# Designing a nanobody against a DUF2922 protein

The target is a DUF2922 domain-containing protein from Clostridia.

Target sequence: MISKTLELIFTTAGGGRLRLSVPDPRLDLTAEQVSAAMSTIAAKNIFTSGTGGIAGILSARIVTRETTDLISVS

Starting nanobody, numbered sequentially along the chain: QVQLQESGGGSVQAGGSLRLSCVASGSIYRIANMDWYRQAPGKQRELVAGINSDGRTNYGDFVKGRFTISRDNAKNTVYLQMDSLKPEDTAVYYCAAIIRISDDDLTQYWGHGTQVTVSS

Modelled complex:
Amino acid sequence: MISKTLELIFTTAGGGRLRLSVPDPRLDLTAEQVSAAMSTIAAKNIFTSGTGGIAGILSARIVTRETTDLISVS
Amino acid sequence: QVQLQESGGGSVQAGGSLRLSCVASGSIYRIANMDWYRQAPGKQRELVAGINSDGRTNYGDFVKGRFTISRDNAKNTVYLQMDSLKPEDTAVYYCAAIIRISDDDLTQYWGHGTQVTVSS
């Protein structure tokens, strides 16, 4: 089984990081679309973390997970 | 882990009203944000309304006071009251929620959508 998650990583005001995960993202997302969305999220500054609000954009990535059962007991 | 279920869609004549509901269920620690989006055929998905954990709301420019978002935290439910509906409001309406997993981790979930059709 294969699943994909888009991870948006921001820096925070107190020097930490905040991760926003989006499971099963659109397959046709471009870097420009993702960057624009992250800029909007950072500008609105509506999410906080233990180290404060969003201070900037750090990275964005798609994480792909493949699961193959070697043993399956029903 | 978290599922969003929209309801309340349907057909209505122009000038009418509908109330959409979105119920979040599953392993919910804290809801950070809930939004309504819409997508008409051949158009990009656009924000209709959003509500944050502190109760602050925001609306897309096309709403112009016709729609109101509210929430019931005890039921993990967000509502979209849609008044003075126009044919241009015809679209699939999607609920999205951002769920806080930990101090540093959030996850966004989407519902399957509910059809709203407004006849002239």
């Amino acid at each position: 089984m294969i699943s994909k998650t888009l991870e948006l990583i921001f820096t925070t005001a107190g020097g930490g990081r905040l991760r926003l995960s989006v499971p099963d993202p659109r397959l046709d997302l471009t870097a420009e679309q993702v960057s624009a969305a992250m800029s909007t999220i950072a500008a609105k500054n509506i999410f906080t973390s233990g180290t404060g609000g969003i201070a900037g954009i750090l990275s964005a990535r798609i994480v792909t997970r493949e699961t193959t059962d070697l043993i399956s007991v029903s | 882990q978290v599922q969003l279920q929209e309801s309340g869609g349907g057909s209505v004549q122009a000038g009418g009203s509908l109330r959409l509901s979105c119920v979040a269920s599953g392993s919910i620690y804290r809801i950070a944000n809930m939004d309504w989006y819409r997508q008409a055929p051949g158009k990009q998905r656009e924000l209709v309304a959003g509500i944050n954990s502190d109760g602050r709301t925001n609306y897309g420019d096309f709403v112009k006071g016709r729609f109101t978002i509210s929430r019931d935290n005890a039921k993990n439910t967000v509502y979209l009251q849609m008044d003075s509906l126009k044919p241009e409001d015809t679209a699939v309406y999607y609920c999205a929620a951002i769920i806080r997993i930990s101090d540093d981790d959030l996850t966004q979930y989407w519902g399957h959508g509910t059809q709203v059709t407004v006849s002239s």

Every structure and binding outcome here comes from computational prediction, not measurement.

Round 1. What does Asn33Tyr + Asp104Tyr do to the starting nanobody, our baseline? In CDR1, Asn33 rests against target Phe47; in CDR3, Asp104 shares a backbone hydrogen bond with target Arg19. Result: predicted affinity is about the same, and the baseline stays. Tyr33 also reaches target Ile46, while Tyr104 keeps the bond, which needs only backbone atoms.

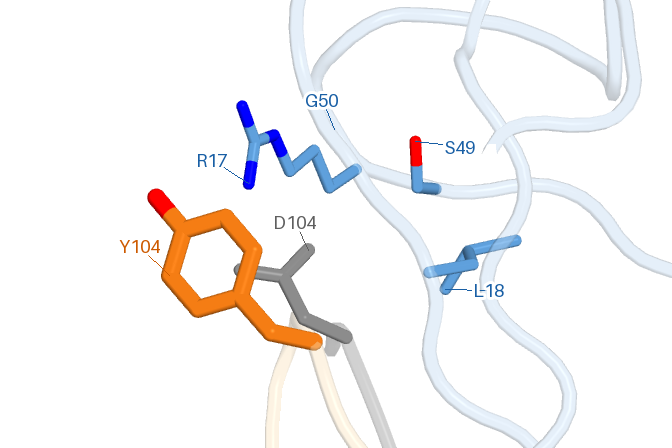
Asp104Tyr, with the old side chain gray, the new one orange, and target Arg17, Leu18, Ser49 and Gly50 blue. Here and below, any dashes link polar atoms that lie close in one sampled model; the text counts only contacts that most of the models share.

Round 2. What about Arg100Gln + Gln108Leu in CDR3? Arg100 hydrogen-bonds to the backbone of target Thr48, and Gln108 pairs backbones with target Ser21. Result: predicted affinity increases, and both mutations join the baseline. Both bonds survive, and Leu108 adds contact with Val22 on the target's strand. That hydrophobic pairing may explain the gain, though Gln100 could contribute.

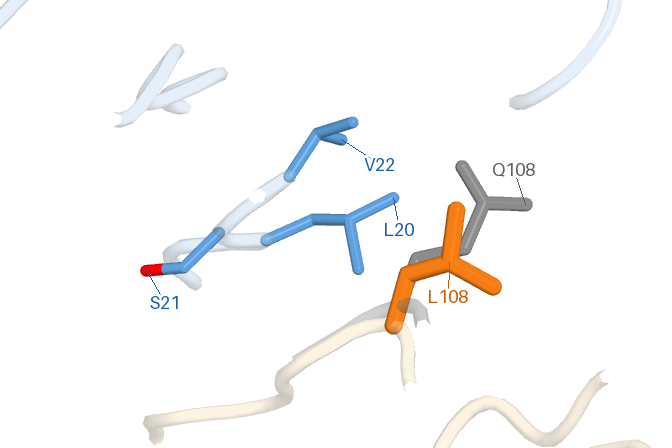
Gln108Leu beside target Leu20, Ser21 and Val22.

Round 3. How does Asp54Lys + Thr107Val fare? Asp54 in CDR2 has no lasting partner, while Thr107 in CDR3 sits against target Ser21 and Pro23. Result: predicted affinity holds steady, so neither is kept. Val107 retains only Pro23. Lys54 finds no partner either, probably why the charge reversal is tolerated.

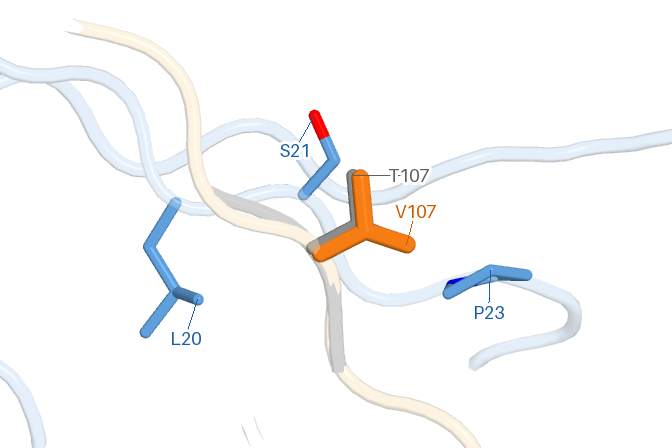
Thr107Val with target Leu20, Ser21 and Pro23.

Round 4. What follows from Asn52Asp + Asp105Glu? Asn52 in CDR2 grazes target Ile46, and Asp105 in CDR3 forms a salt bridge with target Arg19. Result: predicted affinity hardly moves, and the baseline stands. Both contacts persist, suggesting that either acid can pair with this arginine.

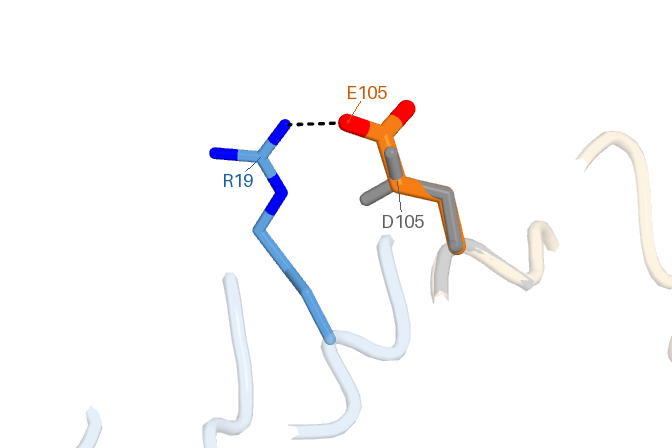
Asp105Glu beside target Arg19.

Round 5. What happens with Arg30Thr + Asp103Tyr? Arg30 in CDR1 brushes target Thr48, and Asp103 in CDR3 hydrogen-bonds to the backbone of target Gly50. Result: predicted affinity decreases, and the pair is dropped. Thr30 has no stable contact, and Tyr103 leans on Gly50 without the bond. This target loop may prefer a small hydrogen-bond acceptor to a ring.

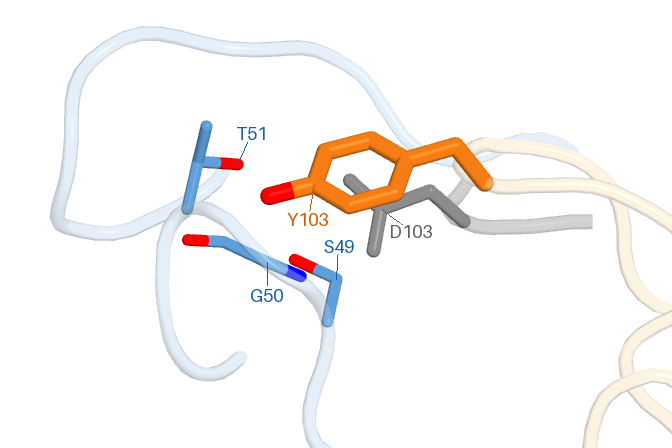
Asp103Tyr near target Ser49, Gly50 and Thr51.

Round 6. Where does Ala32Gly + Thr107Val lead? Ala32 in CDR1 lies against target Phe47, and Thr107 against target Ser21 and Pro23. Result: predicted affinity increases, making this the baseline. Gly32 only skims target Asn45 and Phe47, and Val107 target Leu20 and Ser21, but the nanobody's Asp103 gains contact with target Ser49. Glycine may let the loops settle differently, though neither mutation is tested alone.

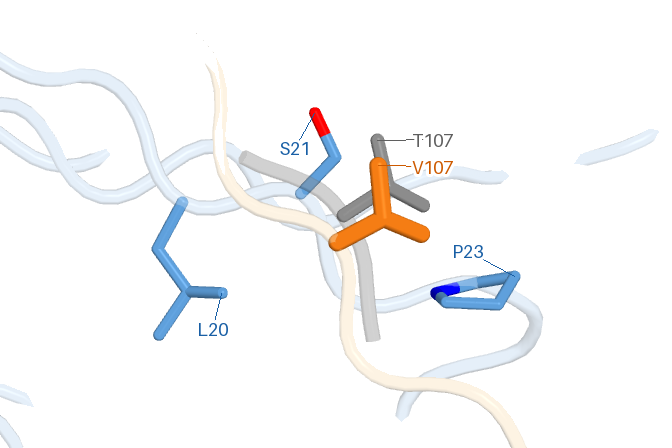
Thr107Val alongside target Leu20, Ser21 and Pro23.

Round 7. What comes of Asn58Glu + Asp104Gly? Asn58 in CDR2 lightly touches target Lys44, and Asp104 pairs backbones with target Arg19. Result: predicted affinity decreases sharply, and neither is kept. The nanobody docks differently, with Glu58 unpartnered and Gly104 grazing target Arg26, Leu29 and Gln33. Glycine's flexibility may undermine the backbone pairing that tyrosine preserves.

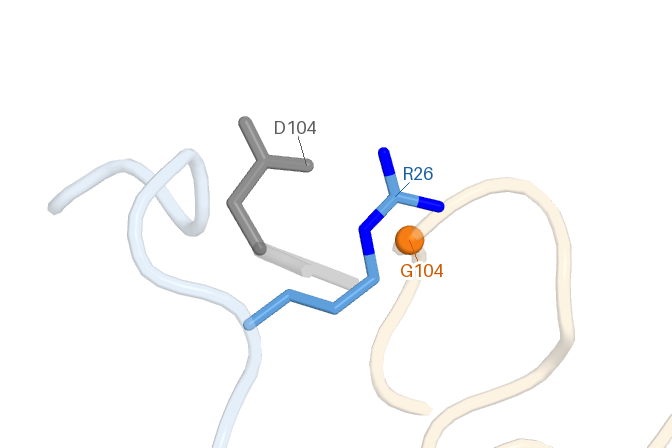
Asp104Gly near target Arg26, with the old binder overlaid on the new pose.

Round 8. How about Asp103Trp + Leu108His? Asp103 touches target Ser49 and bonds to Gly50, while Leu108 bonds to target Ser21 and touches Val22. Result: predicted affinity decreases, so the baseline stays. His108 keeps both contacts, but Trp103 merely rests on Gly50. The missing hydrogen bond is again a likely cost, and polar histidine may suit Val22 less well.

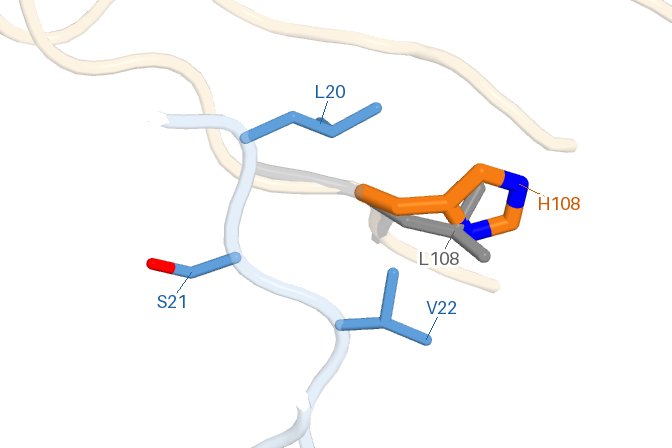
Leu108His beside target Leu20, Ser21 and Val22.

Round 9. What does Asn58Asp + Leu108Ile do? Asn58 skims target Lys44, and Leu108 meets target Ser21 and Val22. Result: a large decrease in predicted affinity rules the pair out. Asp58 loses Lys44, and although Ile108 keeps its partners, the nanobody's Ile98 comes off target Leu20. Isoleucine branches closer to the backbone, which may disturb nearby packing.

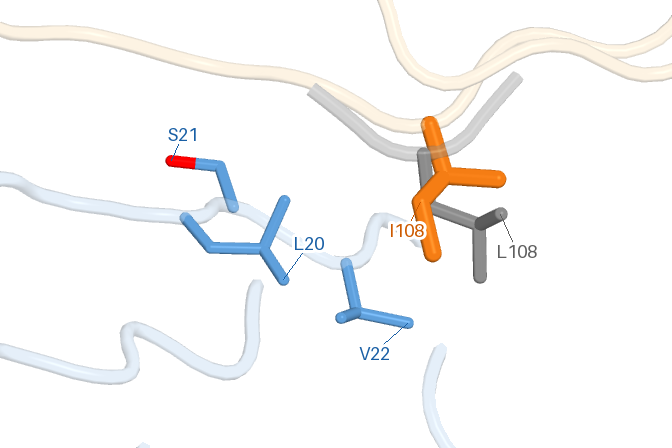
Leu108Ile with target Leu20, Ser21 and Val22.

Round 10. How does Gly32Pro + Asp105Ser compare? Gly32 brushes target Asn45 and Phe47, and Asp105 bridges to target Arg19. Result: predicted affinity is essentially unchanged, as is the baseline. Pro32 presses on Phe47 and nanobody Arg30 on target Thr48. However, Ser105 only grazes target Leu18 and Arg19, and nanobody Ile98 loses target Leu20. Gains and losses may cancel.

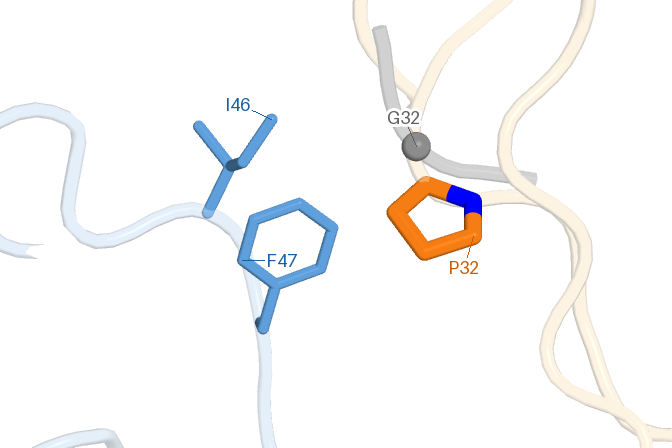
Gly32Pro near target Ile46 and Phe47.

Round 11. What is the effect of Arg30Ser + Asp105Glu? Arg30 lightly touches target Ile46 and Thr48, and Asp105 holds the salt bridge to target Arg19. Result: predicted affinity increases, and both carry forward. Ser30 has no steady partner, while the longer Glu105 keeps the bridge and also lies against Arg19. Nanobody Asn52 and Arg56 gain hydrogen bonds to target Lys44. These additions probably help, but Glu105 brings no gain in round 4, so credit goes to the pair.

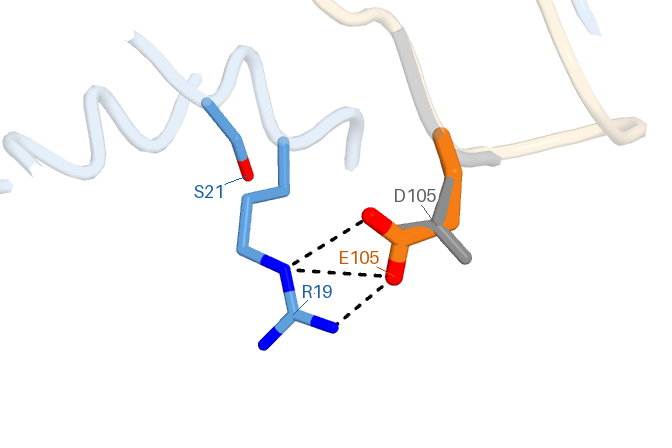
Asp105Glu with target Arg19 and Ser21.

Round 12. What about Arg56Glu + Asp104Glu? Arg56 in CDR2 bonds to the backbone of target Lys44, and Asp104 to that of target Arg19. Result: predicted affinity decreases, and the baseline holds. Glu104 keeps its bond, but Glu56 disengages and nanobody Asn52 loses target Lys44 and Ile46. The loosened CDR2 is the likeliest cause.

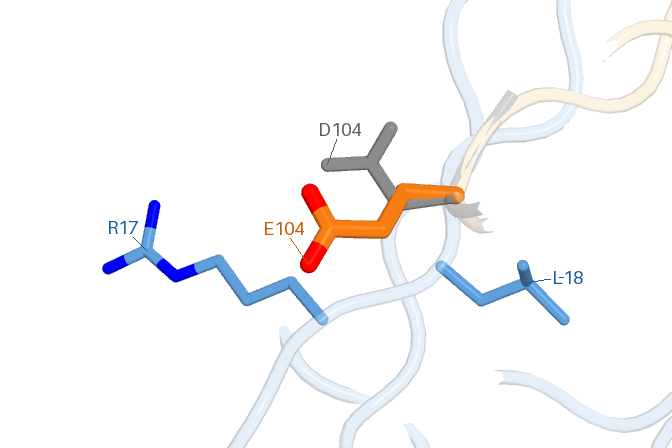
Asp104Glu near target Arg17 and Leu18.

Round 13. How does Asp103Glu + Leu108Ile turn out? Asp103 engages target Ser49 and Gly50, and Leu108 target Ser21 and Val22. Result: predicted affinity decreases steeply, and both are discarded. Ile108 keeps its contacts and nanobody Leu106 gains target Leu18, but Glu103 touches Gly50 without bonding. Both bonds to target Lys44 vanish, as does nanobody Glu105's packing against target Arg19. Side-chain shape seems to matter even when chemistry is conserved.

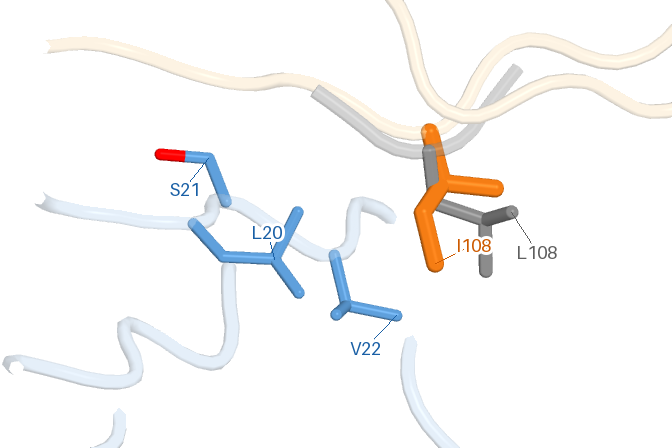
Leu108Ile alongside target Leu20, Ser21 and Val22.

Round 14. What happens with Asp54Gly + Val107Glu? In this baseline, Asp54 grazes target Ile46 and Val107 rests on target Pro23. Result: there is a large decrease in predicted affinity, and neither stays. Gly54 has no lasting contact, Glu107 moves to target Ser21, and CDR2 releases target Lys44 and Ile46. A charge may suit the nonpolar proline poorly, or glycine may loosen CDR2.

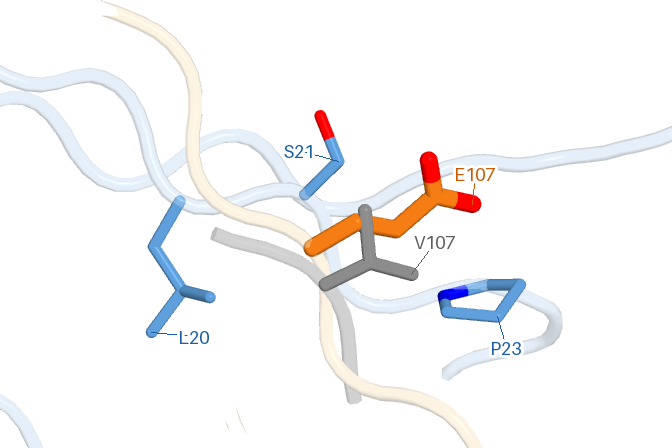
Val107Glu beside target Leu20, Ser21 and Pro23.

Round 15. Where does Asn52Asp + Asn58Glu lead? Asn52 bonds to target Lys44 and touches Ile46, while Asn58 now has no stable partner. Result: predicted affinity decreases, leaving the baseline in place. Asp52 keeps only Ile46, Glu58 just brushes Lys44, and both hydrogen bonds to that lysine disappear. Asp52 may be tolerated in round 4 because those bonds have yet to form.

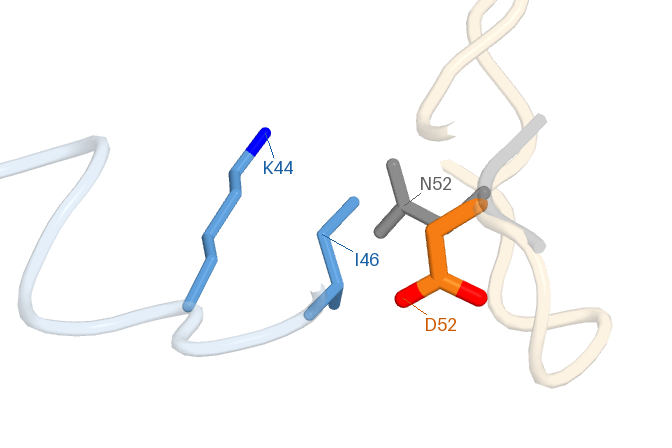
Asn52Asp with target Lys44 and Ile46.

Round 16. What follows from Asp104Glu + Leu108His? The old residues pair backbones with target Arg19 and Ser21, respectively. Result: predicted affinity decreases greatly, and the pair is dropped. The nanobody shifts, neither new residue holds a contact, and CDR2 loses target Lys44 and Ile46. Each mutation keeps its backbone bond in an earlier round, so changing both ends of this stretch together may destabilize it.

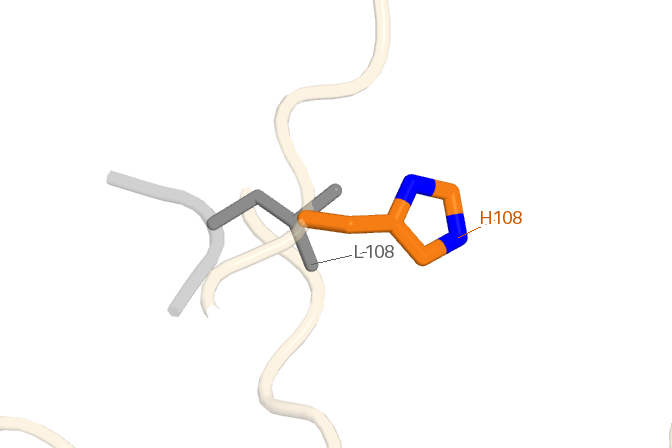
Leu108His, with the old binder overlaid on the new pose.

Round 17. How does Gln100Trp + Leu108Arg fare? Gln100 bonds to target Thr48, and Leu108 meets target Ser21 and Val22. Result: predicted affinity decreases sharply, and neither is kept. Trp100 touches Thr48 without bonding, and Arg108 keeps Ser21 but loses Val22. The pose shifts, and CDR2 leaves target Lys44 and Ile46. A bulky ring at a polar site and a charge at a hydrophobic one could each be responsible.

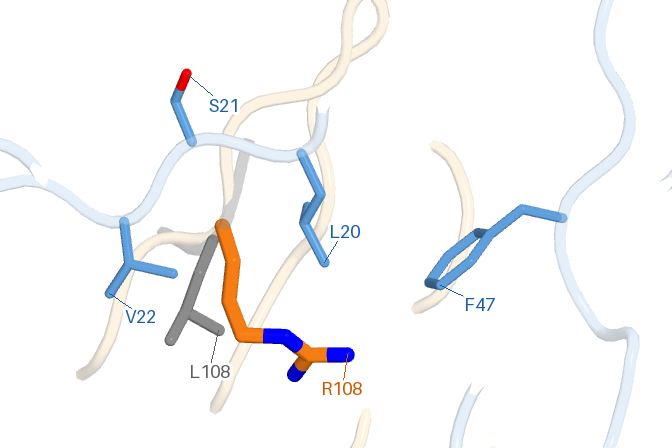
Leu108Arg near target Leu20, Ser21, Val22 and Phe47.

The best design is the round 11 baseline, Arg30Ser + Ala32Gly + Arg100Gln + Asp105Glu + Thr107Val + Gln108Leu. Its predicted affinity is far above the start's, and its interface is modelled with confidence.

Final sequence: QVQLQESGGGSVQAGGSLRLSCVASGSIYSIGNMDWYRQAPGKQRELVAGINSDGRTNYGDFVKGRFTISRDNAKNTVYLQMDSLKPEDTAVYYCAAIIQISDDELVLYWGHGTQVTVSS

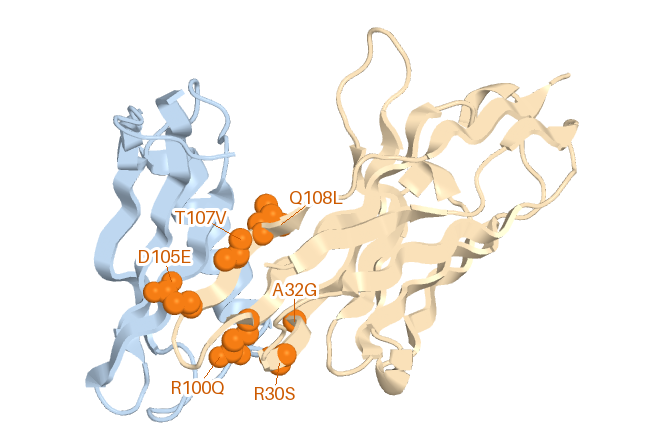
The final complex, with the target pale blue, the nanobody pale orange and mutated side chains as orange spheres.

What does this target want? The predictions favor a CDR3 whose backbone pairs with target Arg19 and Ser21 through positions 104, 106 and 108. Hydrophobic side chains support it: Ile98 and Leu106 on target Leu20 and Phe47, Val107 on target Pro23, and Leu108 on target Val22. Polar ones surround it: Glu105 bridges to target Arg19, Gln100 and Asp103 bond to the backbones of target Thr48 and Gly50, and Asn52 and Arg56 in CDR2 hold target Lys44.

Because the mutations come in pairs, individual blame is uncertain. Still, the predictions favor avoiding larger residues at nanobody position 103, glycine at 54 or 104, glutamate at 104 or 107, replacements for Leu108, and added acids in CDR2 once it engages target Lys44.